# Fitting a nanobody to a helical WXG100 surface

A helical surface rich in acidic and polar side chains poses a chemical problem: a binder that covers those groups must replace the hydrogen bonds they made with water, while finding enough nonpolar surface to bury. The target here, a WXG100 family type VII secretion target from Streptomyces, offered such a surface to a nanobody.

Target sequence: MASNISGADLEALNKLVNHFKSQKMNLESVFSGLNSASDESQAYWTGPLADKFRHEWASMKPHLQKIVDLLHEAHQASHTNHQNIHRATHGH

Starting nanobody: QVQLQESGGGLVQPGGSLRLSCAASGSISGIRYMGWYRQDPGKGRELVALIRSSGSTAYAGSVKGRFTISRDNAKNTVYLEMSSLKPEDTAVYYCNAKKKIKVLAEEDFWGQGTQVTVSS

This is the structural model for those sequences.
Amino acid sequence: MASNISGADLEALNKLVNHFKSQKMNLESVFSGLNSASDESQAYWTGPLADKFRHEWASMKPHLQKIVDLLHEAHQASHTNHQNIHRATHGH
Amino acid sequence: QVQLQESGGGLVQPGGSLRLSCAASGSISGIRYMGWYRQDPGKGRELVALIRSSGSTAYAGSVKGRFTISRDNAKNTVYLEMSSLKPEDTAVYYCNAKKKIKVLAEEDFWGQGTQVTVSS
Repeated sequence: MASNISGADLEALNKLVNHFKSQKMNLESVFSGLNSASDESQAYWTGPLADKFRHEWASMKPHLQKIVDLLHEAHQASHTNHQNIHRATHGH
Repeated sequence: QVQLQESGGGLVQPGGSLRLSCAASGSISGIRYMGWYRQDPGKGRELVALIRSSGSTAYAGSVKGRFTISRDNAKNTVYLEMSSLKPEDTAVYYCNAKKKIKVLAEEDFWGQGTQVTVSS
């Protein structure tokens, strides 16, 4: 369905699409690094505090993954909306 | 899924050597590491050694200098070379593979276990 969205609104939506992608990638990098560091720490960081951290990290990972999944879904949805609006306003 | 096939366990005398093998098959893309755990009767599984896809390794303190983990990528097989075996090393040894599903989501796969008995 065609929309009466302005060019400035379409540009703003495109920036949001790119922002979701960029921030998803940044979070993936941070989480991947922390996960690797946590796994490797088993070899040199031991004791009750280390065990507590690794246990808590393991329990938190599914929740952190949901954040990444949300940004993925938001990127896909906003990208699809942008493409649909662009075609409807520029395809004549 | 991932299937793990273990071999090489058995009975050895103290000071002896064994080589455990674990061949991975099935959907093996995305395995982050493979390794060996062992379990004494009535206790939980403890890490013995692991080798990451990067090639880096980690060992339990009790086996450092005596055990060596290695990988043959062409065969998708990891090996545990155990030397200077002690009665304390008696346990069921389990192969483990941890496969990445998403950036923070992983799935564990386990072999059936192989008995290592160190006794005179």

All structures were predicted, and every effect on binding was judged from those models rather than measured. Residues are numbered sequentially along each chain, not by an antibody convention. Each step mutated the template, meaning the best nanobody so far, and was compared with it. The starting design could not be placed reliably on the target.

## Step 1. A105L

The calculation favored A105L, in CDR3, and it entered the template. The nanobody now had a defined position, although its new leucine only grazed target Q65. So light a contact did not explain the gain; the larger side chain may have influenced the loop's shape.

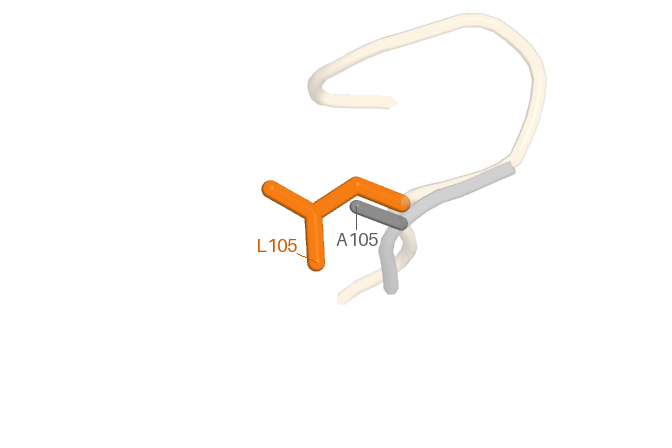
A105L, with no target residue near enough to draw; close-ups show old side chains in gray, new ones in orange and target residues in blue. Each close-up shows one of several predicted models, with close polar atoms joined by dashes; the text counts only contacts that most of the models share.

## Step 2. K102F

K102F, also in CDR3, was strongly disfavored. The lysine had rested against target Q65 and formed a salt bridge with target D69. Phenylalanine could not supply that charge, and the model no longer settled on a binding mode.

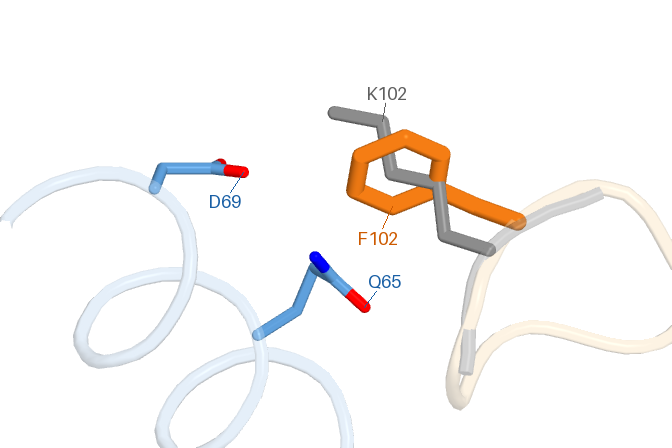
K102F with target Q65 and D69.

## Step 3. V103N

The calculation came down heavily against V103N. This CDR3 valine had nestled among target E28, F31, S32 and V68. With asparagine the complex became uncertain, perhaps because a polar amide suited that partly nonpolar patch poorly.

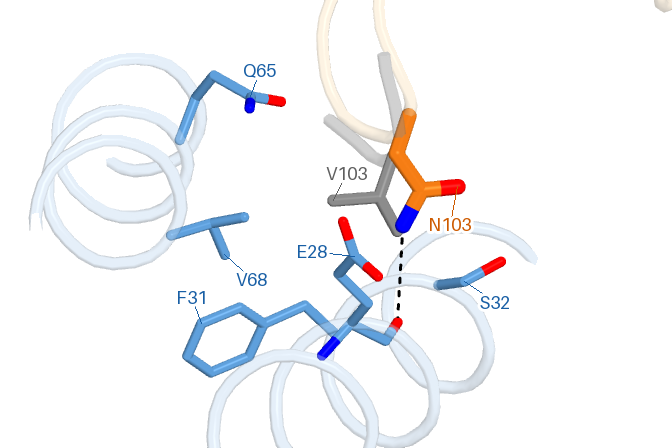
V103N among target E28, F31, S32, Q65 and V68.

## Step 4. K102Y

K102Y was also disfavored by a wide margin. Tyrosine's hydroxyl can donate a hydrogen bond, but it apparently could not replace lysine's ion pair with target D69, and no dependable complex emerged.

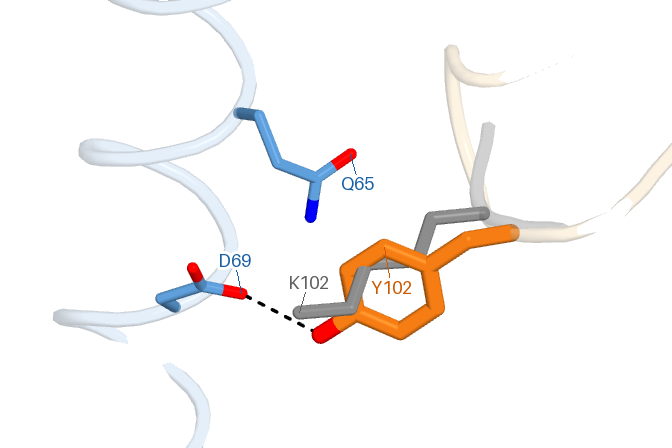
K102Y beside target Q65 and D69.

## Step 5. S56K

S56K, in CDR2, was favored and carried forward. Neither serine nor lysine made a lasting target contact. Elsewhere, binder Y33 gained packing and a hydrogen bond with target E40, and framework Y37 gained a hydrogen bond to target Q42. The effect seemed indirect, possibly aided by added positive charge near an acidic surface.

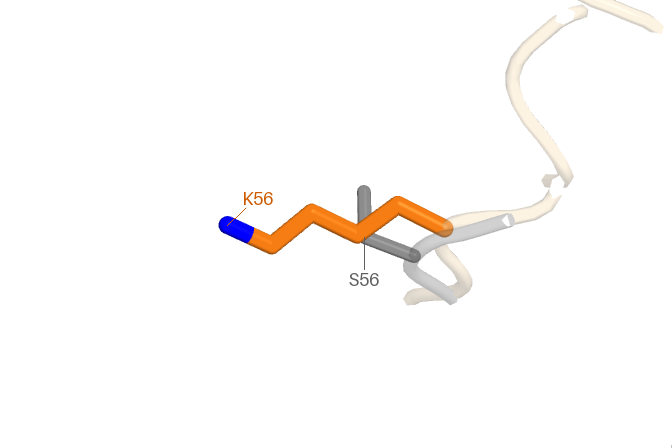
S56K, with no target residue close enough to show.

## Step 6. S53T

The calculation was indifferent to S53T, so the template kept serine. Neither residue at this CDR2 position engaged the target consistently, which probably left the added methyl group with little to do.

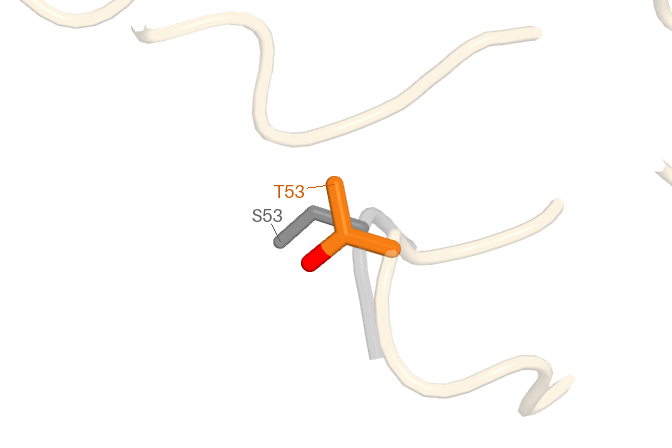
S53T, with no target residue within drawing range.

## Step 7. K102A

K102A was sharply disfavored. Alanine lost the salt bridge to target D69 and only brushed target Q65. New contacts with that glutamine, from the binder's V103 backbone and L105 side chain, did not compensate. Since small and aromatic replacements had both fared badly, the missing charge was the likeliest common cause.

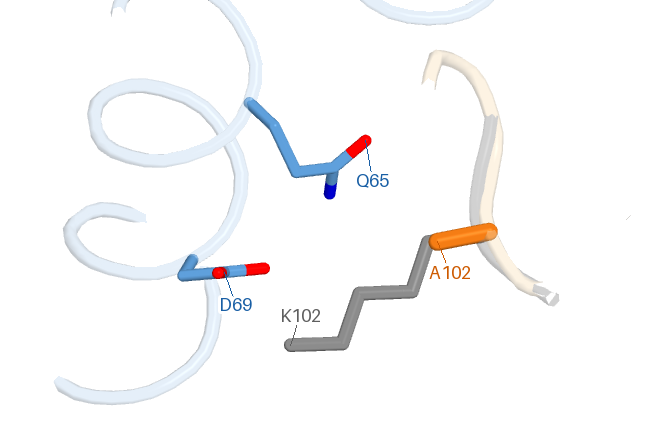
K102A near target Q65 and D69.

## Step 8. R32T

R32T, in CDR1, was neither favored nor disfavored, and was not retained. Threonine gave up arginine's hydrogen bond to target S36 and salt bridge with target D39, while binder Y33 lost its hold on target E40. These interactions evidently mattered less than their appearance suggested.

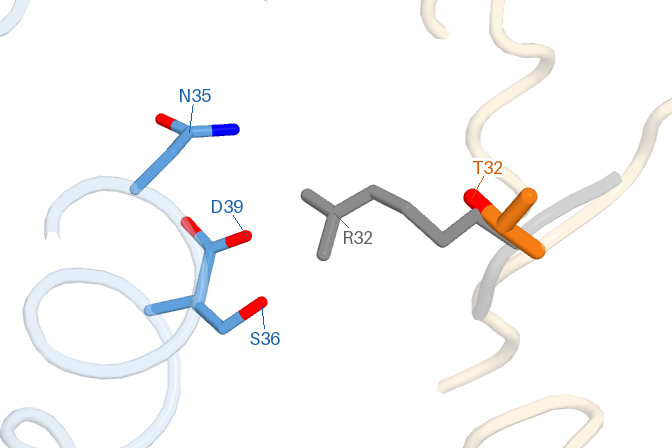
R32T with target N35, S36 and D39.

## Step 9. V103I and L104E

Together, V103I and L104E were heavily disfavored. Binder V103 had lain against target E28 and S32. Its neighbor L104 had fitted among target F31, N35, W57, K61 and L64, with a backbone hydrogen bond to target Q65. The double mutant could not be placed reliably. Burying a carboxylate in that largely hydrophobic pocket was a plausible cause, though isoleucine may have contributed.

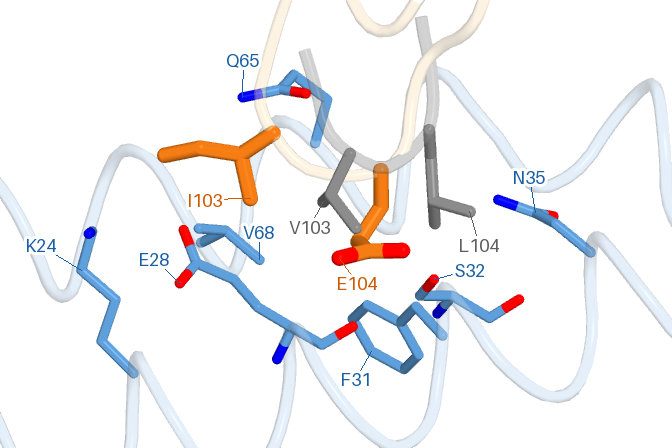
V103I and L104E with target residues including E28, F31, S32 and N35.

## Step 10. R32L

The calculation strongly disfavored R32L, and the binding mode became uncertain. Losing arginine's bonds to target S36 and D39 could not be the whole explanation, because threonine had lost them harmlessly. A hydrophobic side chain may have been unwelcome at this polar edge.

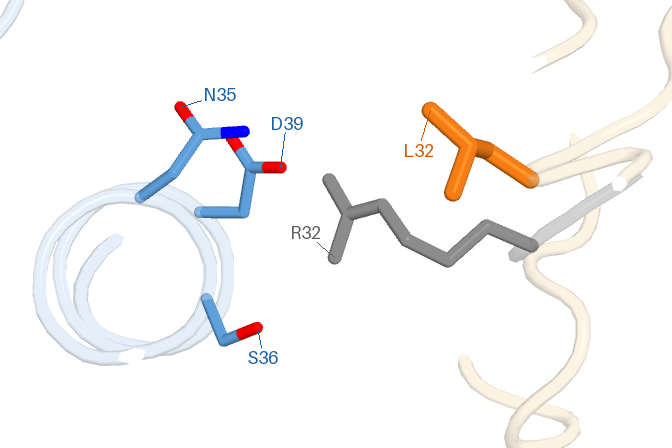
R32L beside target N35, S36 and D39.

## Step 11. Y59H and E106M

Pairing Y59H in CDR2 with E106M in CDR3 was markedly disfavored, leaving no trustworthy complex. The tyrosine had merely skimmed target A43. The glutamate, despite lying near the like-charged target D39, had hydrogen-bonded to target N35 and paired with target K61. Its loss seemed the likelier cause, but neither mutation was tested alone.

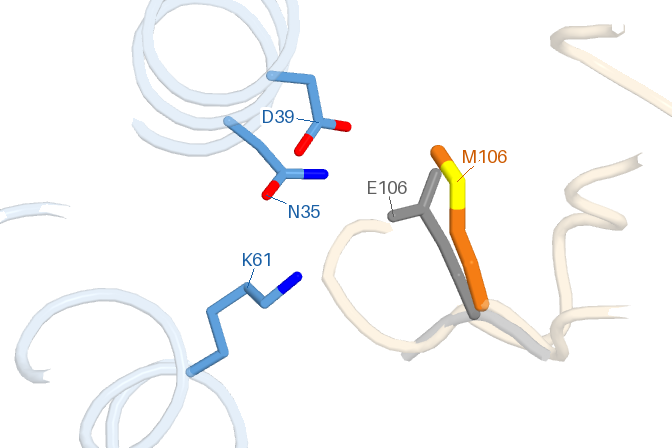
E106M with target N35, D39 and K61.

## Step 12. Y33G and L50Y

Y33G in CDR1 with L50Y in CDR2 was disfavored by a large margin. Both original side chains had leaned on target E40, and binder Y33 had also hydrogen-bonded to it. Removing one ring and adding another may have spoiled this shared fit, since the model lost a clear placement.

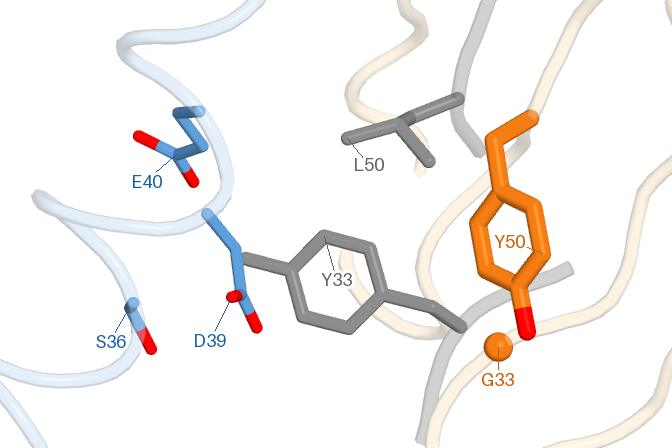
Y33G and L50Y near target S36, D39 and E40.

## Step 13. R32K

R32K left the calculation essentially unchanged, and arginine stayed. Lysine kept the charge but traded arginine's specific bonds for glancing contact with target N35, S36 and D39. Like threonine, it suggested that polarity mattered more here than a salt bridge.

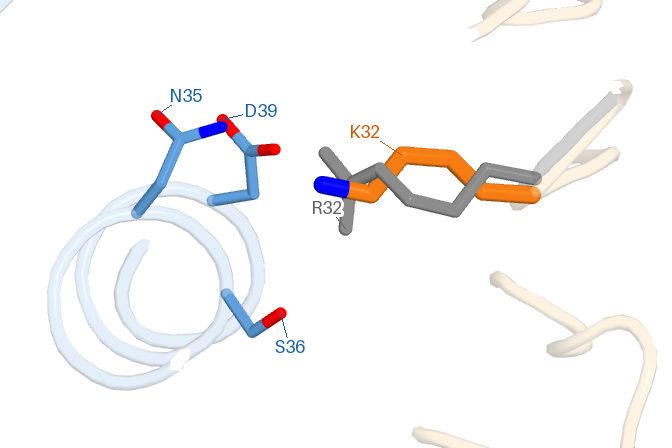
R32K alongside target N35, S36 and D39.

## Step 14. K102H and L104W

The combination of K102H and L104W was disfavored. Histidine still touched target Q65 but lacked the salt bridge to target D69. Tryptophan occupied leucine's pocket and extended to target E28 and S32, while binder L105 gained packing against target K61 and Q65. However, binder R32, Y33 and V103 each lost contacts. Broader packing apparently failed to offset the losses, although the two mutations could not be judged separately.

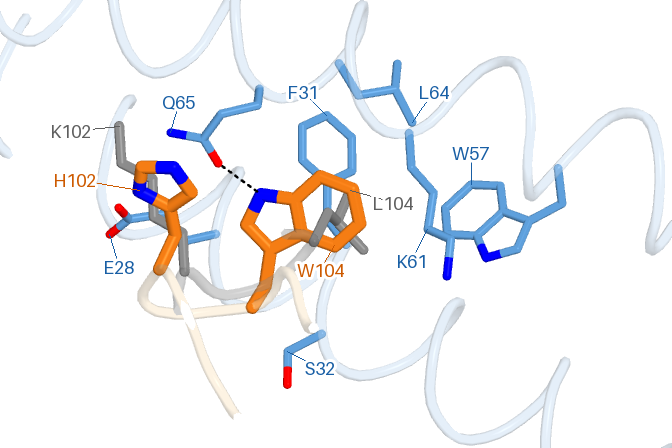
K102H and L104W, with the old binder laid onto the new pose, among target residues including F31, W57, K61 and Q65.

## Step 15. Y33H and L104N

The calculation weighed heavily against Y33H with L104N. Histidine lay against target D39 instead of bonding to target E40. Asparagine stayed in the pocket but lost contact with target W57. It hydrogen-bonded to target N35, as did the binder's V103 backbone, while binder E106 lost that partner. The new polar bonds probably repaid too little of the lost packing.

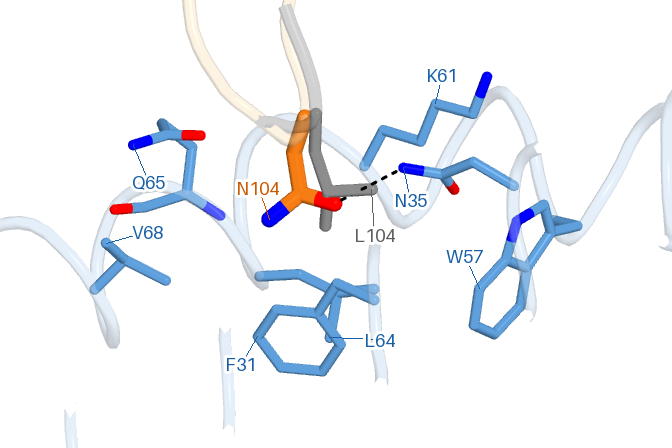
L104N among target residues including F31, N35, W57 and L64.

## Step 16. L50R and V103L

L50R with V103L was disfavored. Arginine exchanged packing against target E40 for a salt bridge with target D39. The new leucine kept target E28, lost target S32 and bonded to target Q65 through its backbone. Binder K56 paired with target E40 and binder L105 gained packing, but binder Y33 lost E40 and binder R32 lost target S36. Extra salt bridges thus did not guarantee a better predicted interface.

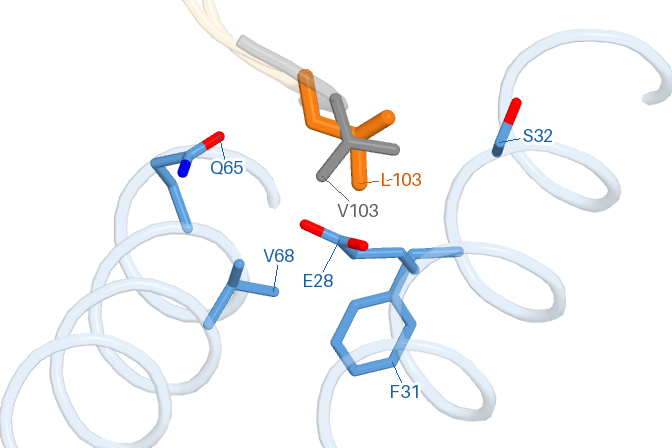
V103L with target E28, F31, S32, Q65 and V68.

## Step 17. L104F

L104F was severely disfavored, and the nanobody's position was no longer resolved. Hydrophobicity alone was therefore insufficient in the pocket by target F31, W57 and L64. Shape probably mattered more than size, since the larger tryptophan had been accommodated in step 14, albeit in a disfavored pair.

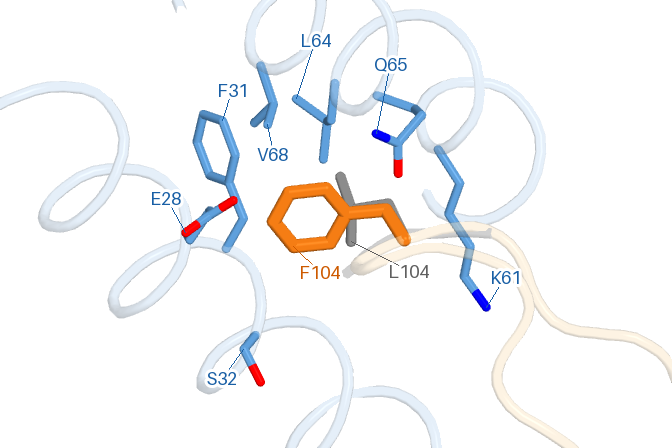
L104F among target residues including F31, K61, L64 and Q65.

## Step 18. A58V and L105I

The calculation favored A58V with L105I, and both were kept. In CDR2, valine reached target E40, which alanine had not steadily contacted. In CDR3, isoleucine sat against target Q65, which leucine had only grazed. Both β-branched residues plausibly tightened the fit, but their shares of the gain were unknown.

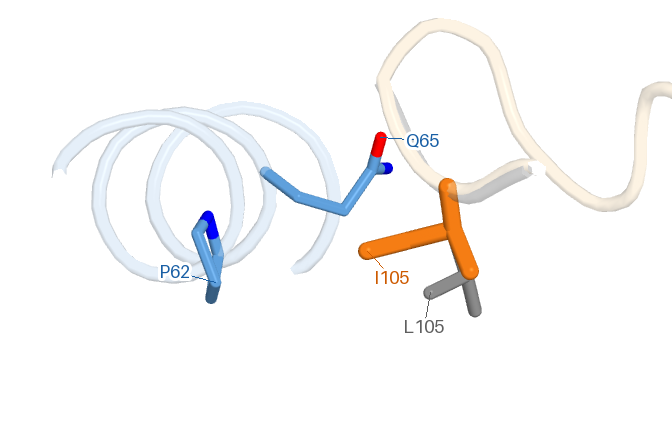
L105I with target P62 and Q65.

## What the predictions favor

The best design carried S56K, A58V and A105I. It had a confidently modelled interface and was strongly favored over the start.

Final nanobody: QVQLQESGGGLVQPGGSLRLSCAASGSISGIRYMGWYRQDPGKGRELVALIRSSGKTVYAGSVKGRFTISRDNAKNTVYLEMSSLKPEDTAVYYCNAKKKIKVLIEEDFWGQGTQVTVSS

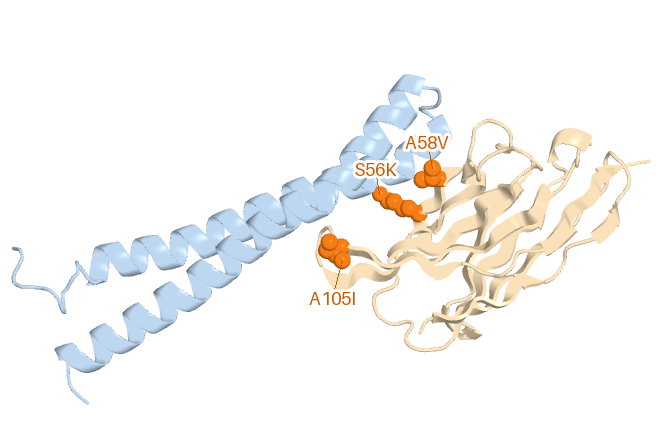
The final complex, with the target in pale blue, the binder in pale orange and side chains that differ from the start as orange spheres.

The predictions favored a compact aliphatic CDR3 segment flanked by complementary charges. Binder L104 filled the pocket around target F31, W57 and L64, with V103 against target E28 and S32, and I105 against target Q65. On either side, binder K102 paired with target D69, and binder E106 engaged target K61 and N35.

A second patch centered on target E40, which received a hydrogen bond from binder Y33, a salt bridge from R52 and nonpolar cover from L50 and V58. Nearby, framework Y37 bonded to target Q42, and framework L47 lay against target Q42 and A43. Lysine was preferred to serine at binder position 56 without a steady contact of its own.

The changes to avoid, by these predictions, were removing the charge at binder position 102, or placing asparagine at 103, phenylalanine at 104 or leucine at 32, where the polar residues tested were tolerated. Paired mutations also cautioned, less conclusively, against polar side chains at 104 and against replacing binder Y33, L50 or E106.